Designing a minibinder against DltB

How can a small protein cover a surface that is both oily and charged? The target is a DltB domain protein from Bacillota, and its largely helical site mixes aromatic and aliphatic side chains with lysines, arginines and a few acids. A binder has to bury the nonpolar parts while leaving the polar groups either a partner or access to water.

Target sequence: MDNLGKGIEYILQGLVYKLILSQVIFDKMEIIANKSYTIPNLLIYMYLYGFYLFFDFAGYSLMAVGVSKIFGIETPMNFNKPFLAKDMKDFWNRWHISLSHWFRDFIFSRLVFKMFKNKTFKKQLTTAMVAYIVNMTVMGIWHGLNLSYLLYGLYHGMILAITEYFQKTKFYKSNKNKKWFEYSSIFVTFNLVMFGFFIFSEKFVYILRILGGRLW

Starting minibinder, 94 residues: MSPRELKFLLNFIYFILFQIHYQYAVKNNPYTQNYRKLYDVLNDDDDDDEEKEKRLKKLMKDLDDEEDDDDDDDGSRDRRSFLVSFILLFLFKI

Predicted structure:
């Protein structure tokens, strides 16, 4: 009935995200990127890049949903308040959702099945941890064959593996429903995500090269 | 149209095609759903270890049976869904 109206709304919201909000942040990113590489400047860059990436991708995704809606085709939203995630597993259910779920369905779960079938590891915890590392490394490399994307995938894989181990502890199980734990977890997860985007931005590898070149 | 604008348009089209394909061909495939259940059981915080192992053993049997019967309509649909989605992901990168 109102596919044209809703589709136009999504497209307009996407345009605001991508052409206005992400561009304002990009302009500030360019200013800070031209300053000296001090720890405060790099931290400011990291947070600006993370929000730039969100509005750019979320805007792009909203426009895609809007175009599909105009043709009468329902497609999924790919972003669901990702910076309110309570842990890194929750983040990947909120960020680029269709991609994350594709890798879960076709890489992670099938790898777990094969490792269980072949009894590669005795414990299901170890199997899940290894599967997260492999799955996220493949997803990192999917973006491109370079060191930044490889490190991005390994970073997220390791964080997800650590999360799997942590969620088996008594501390987690005792505290998972408490509000202080929830808010602390959101804060920690947000900063882990932002550092992951710093790696993704290629700025991290660039800084490592500069430090390496200055030593020699 | 510049090469950069063409690349953006093509990536946008491939992204929409991937979204449509995932929504209508992948999410409802019974093979995909059974593998998804494996993830769900592994991440269920509320099961004790004994119940979780029973659920895992049943799912492993069901998945093993599906591999043996992969010539049926659902198995063929799963292989086509993987191939189409892999191609679309390869063509689309953000």

Every structure and binding outcome here comes from computer prediction, and none is measured. Each variant is made from the best design so far, and its replacements are kept only if predicted binding improves. Target residues are marked as such; all others are the binder's.

1. What does Thr32Leu do in the binder's second helix? Predicted binding is stronger. Threonine lies against target Asp105, while leucine keeps that contact and also reaches target Phe106. A longer, nonpolar side chain probably covers this aromatic ring better. Elsewhere, Tyr22 gains a hydrogen bond to the backbone of target Trp102, and Glu53 gains one to target Gln124. Leu32 is carried forward.

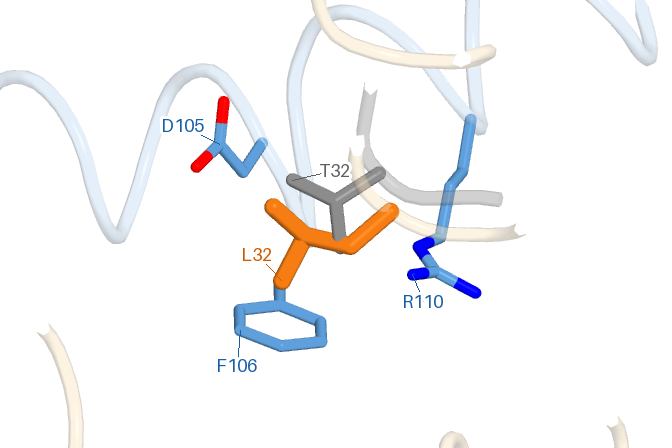
Thr32Leu beside target Asp105, Phe106 and Arg110, with the old side chain gray, the new one orange and target residues blue. The close-ups each come from a single predicted structure, whose polar contacts are dashed; the text follows the consensus of the predictions, so the two can differ.

2. Does removing a charge from the same helix, with Asp40Asn, matter? Predicted binding is essentially unchanged. Neither the acid nor the amide makes a lasting contact with the target, which likely explains the indifference.

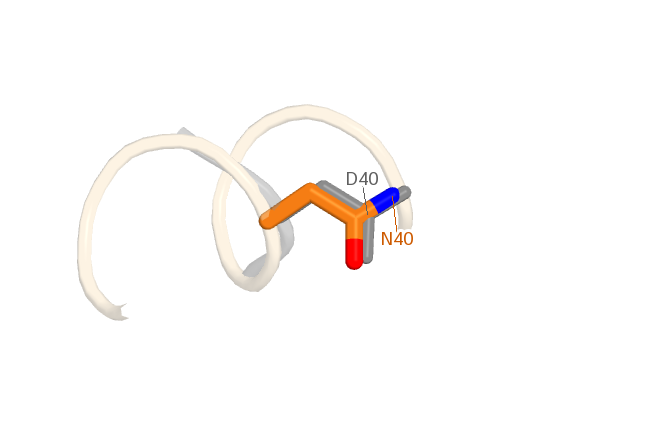
Asp40Asn, with no target residue near enough to be drawn.

3. What comes of Asn11Ser/Tyr39Gly/Glu53Asp/Leu63Ile, spread over three helices? The variant is about level by the score. Glycine gives up tyrosine's packing against target Arg104 and Phe108, but its backbone hydrogen-bonds to target Ser109, and Asp40 now pairs with target Arg104. Ser11 adds a hydrogen bond to target Tyr60, while positions 53 and 63 keep their partners. Gains may offset losses here.

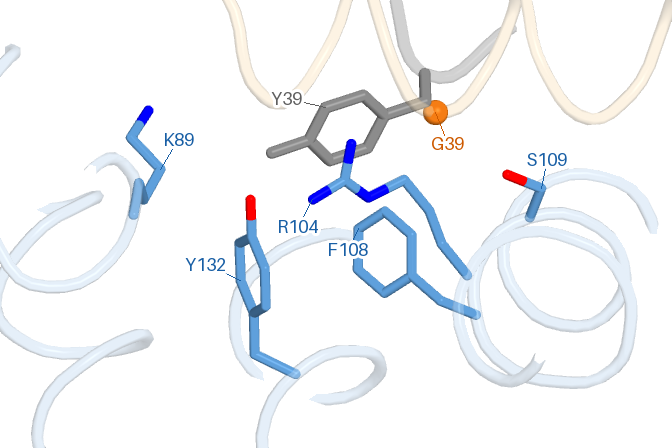
Tyr39Gly with target Arg104, Phe108 and Ser109.

4. How does Leu42Val/Leu59Val/Asp64Val/Ser81Asp fare, across helices two to four? It is a better predicted binder. Position 64 trades a salt bridge with target Lys117 for nonpolar contact with target Phe113. Val42 still meets target Phe116, which Leu38 now also reaches. Position 59 has no stable contact, and 81 only grazes target Phe106, as before. Fuller coverage of the phenylalanines may help, though no single replacement can take the credit. All four enter the best design so far.

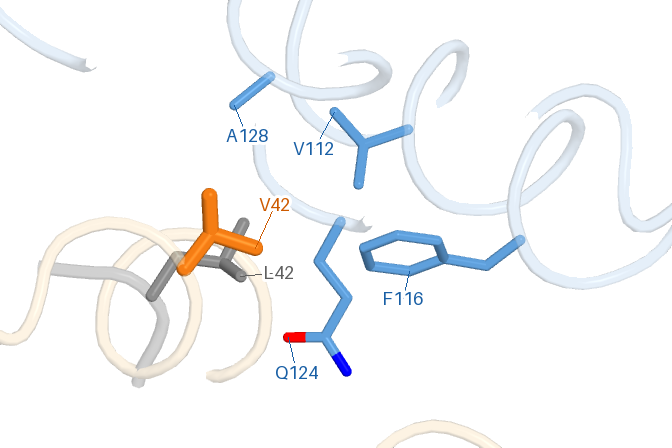
Leu42Val with target Val112, Phe116, Gln124 and Ala128.

5. Does the extra methyl group of Ser85Thr, in the fourth helix, make a difference? Predicted binding stays about the same. Both residues rest against target Trp102 and hydrogen-bond to it, so either small hydroxyl-bearing side chain seems to serve.

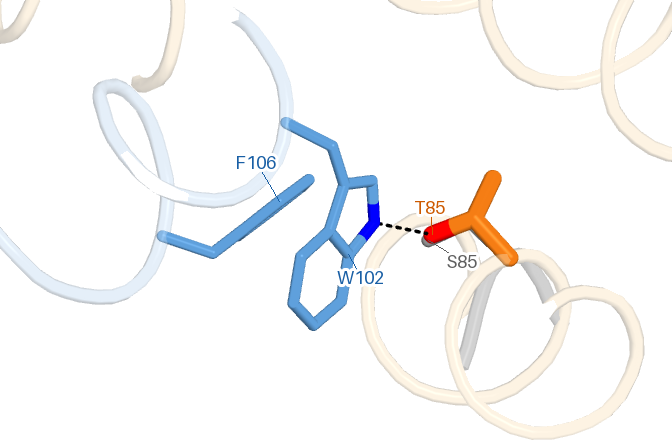
Ser85Thr beside target Trp102 and Phe106.

6. And what of Asp78Gln, also in the fourth helix? Predicted binding is reduced. Aspartate forms a salt bridge with target Arg110, whereas neutral glutamine offers only a hydrogen bond. Losing the charge attraction is the likely cause, although the distant Gln19 also loses its hydrogen bond to target Asn78. Asp78 stays.

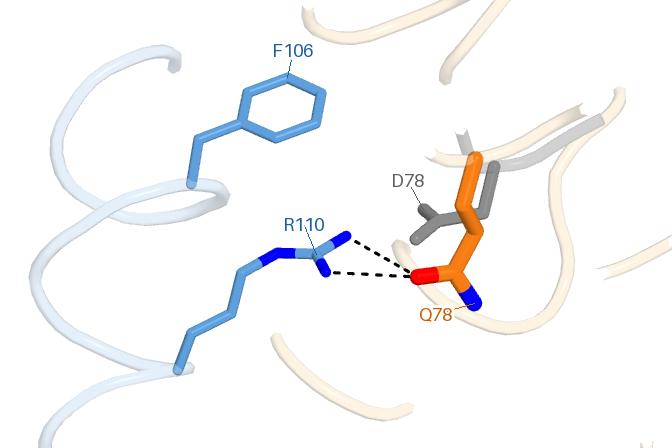
Asp78Gln near target Phe106 and Arg110.

7. What happens with Asn11Ser/Leu56Met/Glu67Asp/Ile94Phe? There is little change in predicted binding. In the third helix, Met56 keeps target Phe116 but loses target Gln124. The shorter Asp67 holds target Phe113 and Lys117 while dropping the salt bridge to target Lys114. Ser11 again adds its hydrogen bond, and terminal position 94 stays unengaged. The lost contacts appear to be minor or compensated.

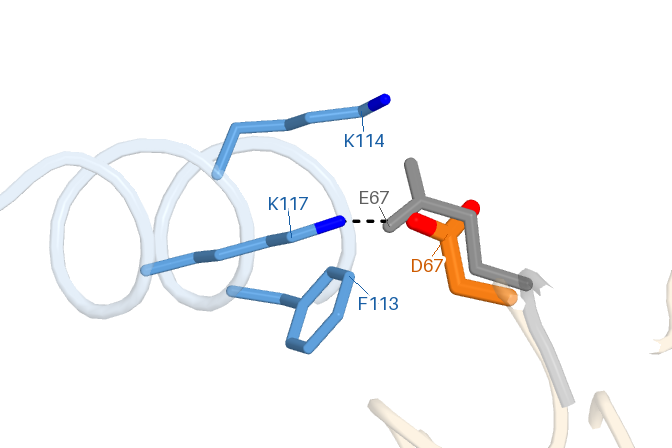
Glu67Asp with target Phe113, Lys114 and Lys117.

8. How does Ile16Tyr/Ile20Tyr/Gln23Tyr/Ile94Gln, which adds three rings to the first helix, compare? Predicted binding is much weaker. Ile16 fits against target Ala64 and Val67; tyrosine leaves the valine and hydrogen-bonds to target Ser68. Tyr20 still meets target Ile73, but Tyr23 loses glutamine's bond to the backbone of target Glu74, and Gln19 lets go of target Thr75 and Pro76. Despite some new contacts, the added bulk probably shifts the helix against this loop.

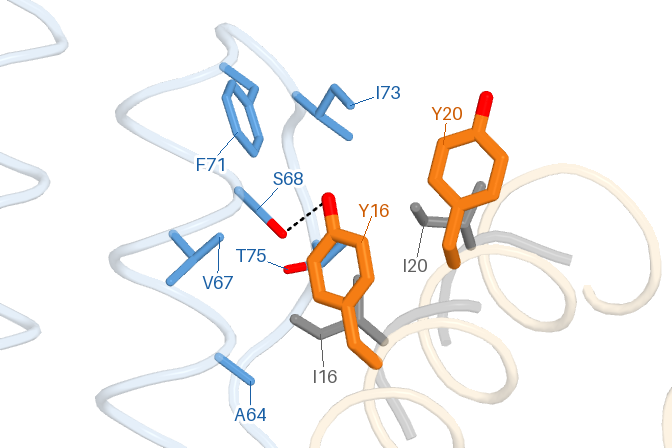
Ile16Tyr/Ile20Tyr with target Ala64, Val67, Ser68 and Ile73.

9. What is the effect of Phe18Ser/Leu32Asn/Leu56Ala/Ser85Met, one replacement per helix? The result is a far poorer predicted binder. Ser18 loses the ring's contacts with target Ser98 and Trp102, and Met85 loses serine's hold on that same tryptophan. Asn32 exchanges packing for a hydrogen bond to target Arg110, while Ala56 scarcely reaches leucine's former partners. Uncovering several nonpolar patches at once plausibly explains the large drop.

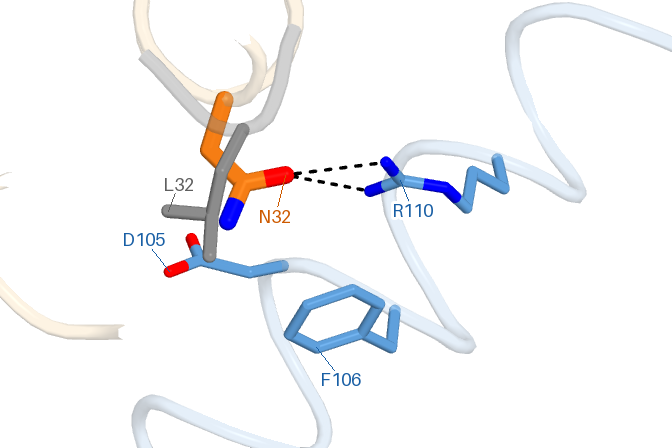
Leu32Asn with target Asp105, Phe106 and Arg110.

10. What does Asn11Ser do on its own, in the first helix? It leaves predicted binding about where it was. The backbone hydrogen bond to target Tyr60 persists, and serine adds another through its side chain. An added hydrogen bond need not pay, perhaps because water can already satisfy the groups involved.

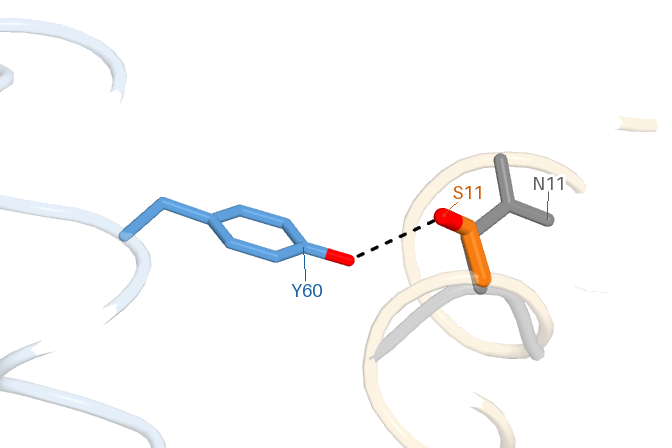
Asn11Ser beside target Tyr60.

11. Where does Tyr39Gly/Val42Leu/Asp47Ile/Val64Gln stand? By the score, it roughly matches the best design so far. Gly39 again bonds to target Ser109, and Leu42 moves from target Phe116 to target Phe108 and Val112, possibly filling in for the missing tyrosine. Loop position 47 loses its salt bridge to target Lys173, and Gln64 only brushes target Phe113. Thus neither Val42 nor Val64 looks indispensable.

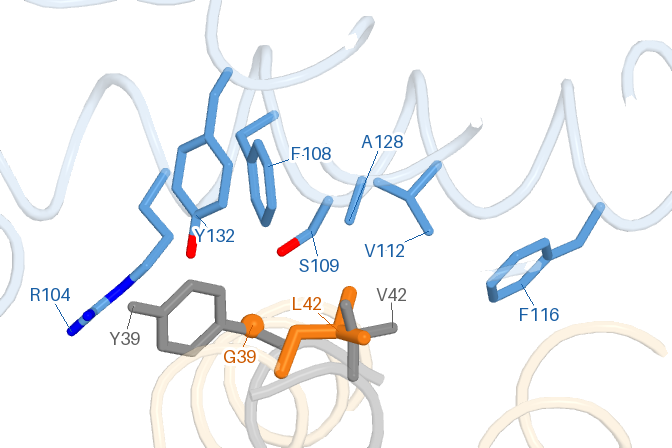
Val42Leu/Tyr39Gly with target Phe108, Ser109, Val112 and Phe116.

12. What follows from Tyr22Phe/Gln23His/Tyr35Asp/Tyr39Gly, in the first two helices? Predicted binding is weaker. Without its hydroxyl, position 22 loses hydrogen bonds to target Asp105 and to the backbone of target His101 and Trp102. His23 loses the bond to target Glu74. Asp35 gains a salt bridge to target Arg110 but abandons target Phe113. Since Tyr39Gly is tolerated in other combinations, these three are the likelier causes.

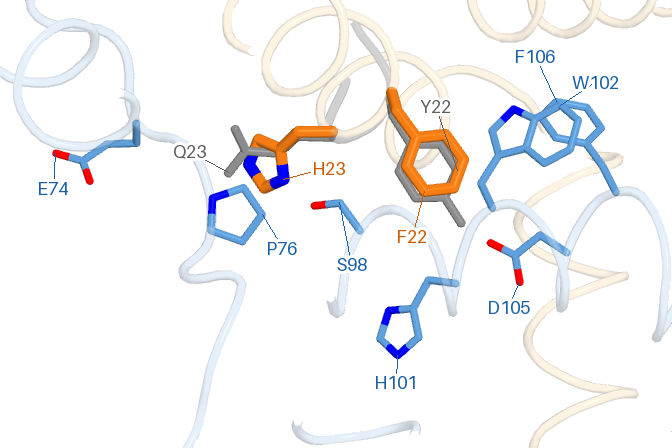
Tyr22Phe/Gln23His with target Glu74, Pro76, His101, Trp102 and Asp105.

13. How does the binder respond to Phe8Tyr/Leu32Thr/Phe82Thr/Phe90Asn? This variant is inferior by the score. Thr32 gives up target Phe106, reversing the first replacement, and Thr82 in the fourth helix no longer reaches target Trp102. Tyr8 adds contact with target Lys18 and Asn90 hydrogen-bonds to target Trp142, but these apparently cannot repay the lost packing on aromatic rings.

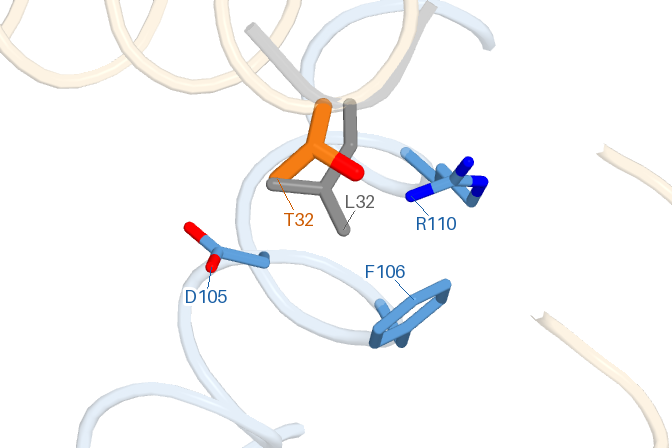
Leu32Thr with target Asp105, Phe106 and Arg110.

14. What about Phe12Lys/Phe18Lys/Val64Ile/Leu89Val? Predicted binding is greatly reduced. In the first helix, Phe12 spans target Tyr60, Met63, Ala64 and Val67; lysine retains only the tyrosine. Lys18 loses target Ser98 and Trp102. Ile64 keeps its partner, while Val89 swaps target Leu99 for target Trp142. The lysines are the main suspects, since a flexible, charged chain is a poor substitute for a ring on nonpolar surface.

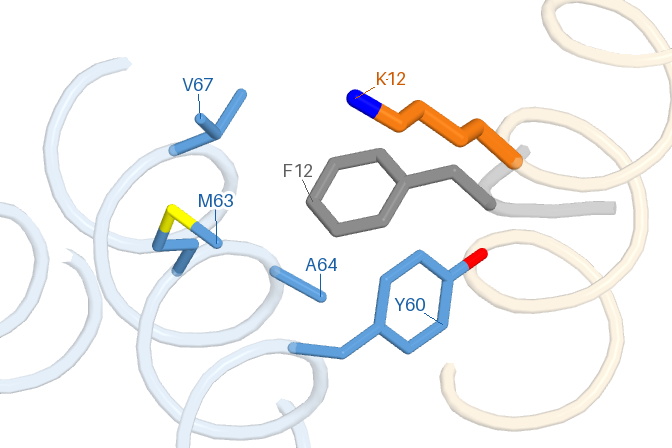
Phe12Lys with target Tyr60, Met63, Ala64 and Val67.

15. How does Phe12Gln/Ile16Leu/Leu32Phe/Asp47Glu turn out? It is a much poorer predicted binder. Gln12 hydrogen-bonds to target Tyr60 but leaves target Met63, Ala64 and Val67, and Leu16 only skims the surface that isoleucine covers. Phe32 shifts from target Asp105 to target Arg110, and Glu47 loses the loop's salt bridge to target Lys173. Even uncharged, a polar residue seems ill suited to position 12, though its effect is not isolated.

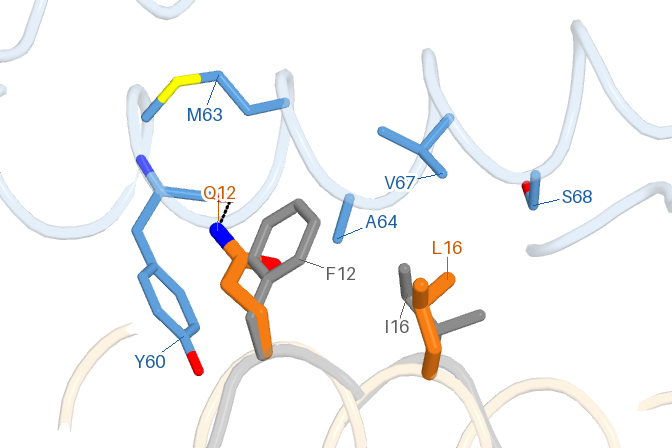
Phe12Gln/Ile16Leu with target Tyr60, Met63, Ala64, Val67 and Ser68.

16. What does Phe15Leu/Leu32Tyr/Tyr35Phe/Lys93His bring? Predicted binding is far weaker. Leu15 and Phe35 keep their predecessors' partners, and His93 gains target Trp142. Tyr32 hydrogen-bonds to target Asp105 but loses target Phe106, while Gln19 and Tyr22 shed some contacts. These shifts may contribute, but the contacts do not readily explain so large a fall.

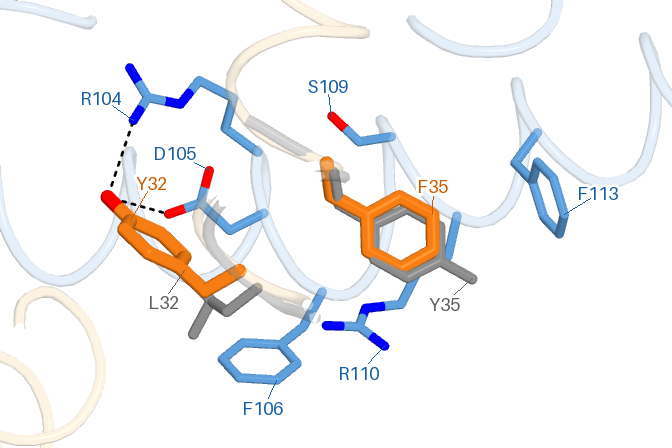
Tyr35Phe/Leu32Tyr with target Asp105, Phe106, Ser109, Arg110 and Phe113.

17. Does Leu32Val/Glu53Asp/Glu67Asp/Ile94Gln alter the picture? Predicted binding is practically unchanged. Valine, like leucine, touches both target Asp105 and Phe106. Asp53 keeps the hydrogen bond to target Gln124, Asp67 keeps target Lys117 while losing target Lys114, and Gln94 finds no lasting partner. Because valine is about threonine's size, nonpolar character may matter more than length at position 32.

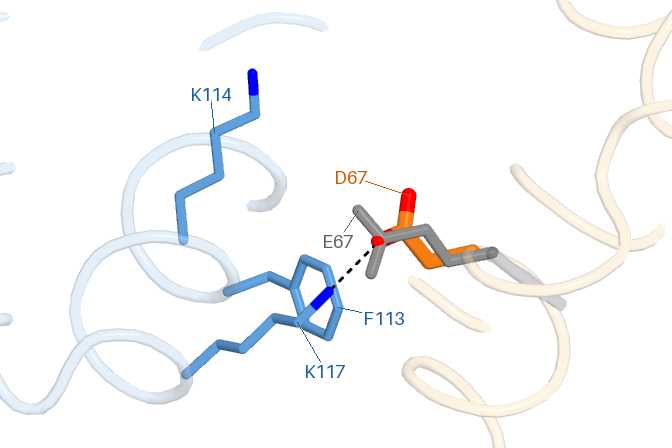
Glu67Asp beside target Phe113, Lys114 and Lys117.

The best design overall is variant 4, which carries Thr32Leu/Leu42Val/Leu59Val/Asp64Val/Ser81Asp. Its predicted binding is far stronger than the starting design's, and its interface is modelled with confidence.

Final sequence: MSPRELKFLLNFIYFILFQIHYQYAVKNNPYLQNYRKLYDVVNDDDDDDEEKEKRLKKVMKDLVDEEDDDDDDDGSRDRRDFLVSFILLFLFKI

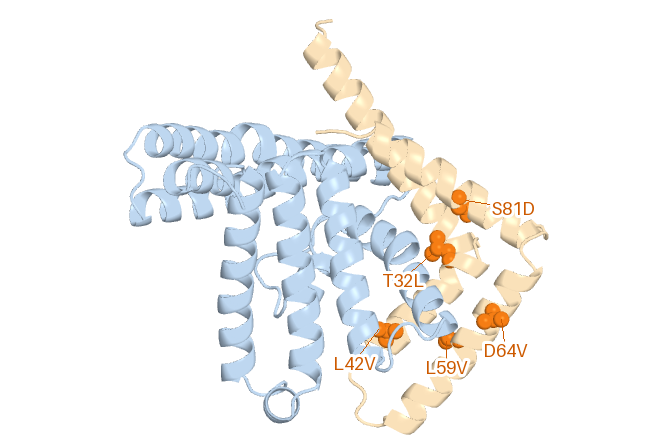
The final complex, with the target pale blue, the binder pale orange and side chains that differ from the start as orange spheres.

What, then, does this target want? The predictions favor well-fitted nonpolar side chains along the first helix: Phe12, Phe15 and Ile16 on the patch around target Tyr60, Ala64 and Val67. Phe18, joined by Phe82 from the fourth helix, covers target Trp102. Position 32 does best with leucine or valine against target Phe106, while Tyr35, Leu38 and third-helix residues cover target Phe113 and Phe116.

Around this packing, the predictions favor specific polar partners: an acid at 78 for target Arg110, serine or threonine at 85 for target Trp102, and the hydrogen bonds of Gln19 and Tyr22. Positions 11, 39, 40, 53, 67 and 94 tolerate the replacements tried.

Designs are predicted to suffer with polar residues at 12 or 18, tyrosines crowded into 16, 20 and 23, polar or aromatic residues at 32, or a neutral amide at 78. Only the preferences for Leu32 over threonine and Asp78 over glutamine are isolated; the others are inferred from combined replacements. Overall, the predictions give no reward for trading nonpolar coverage for an extra hydrogen bond.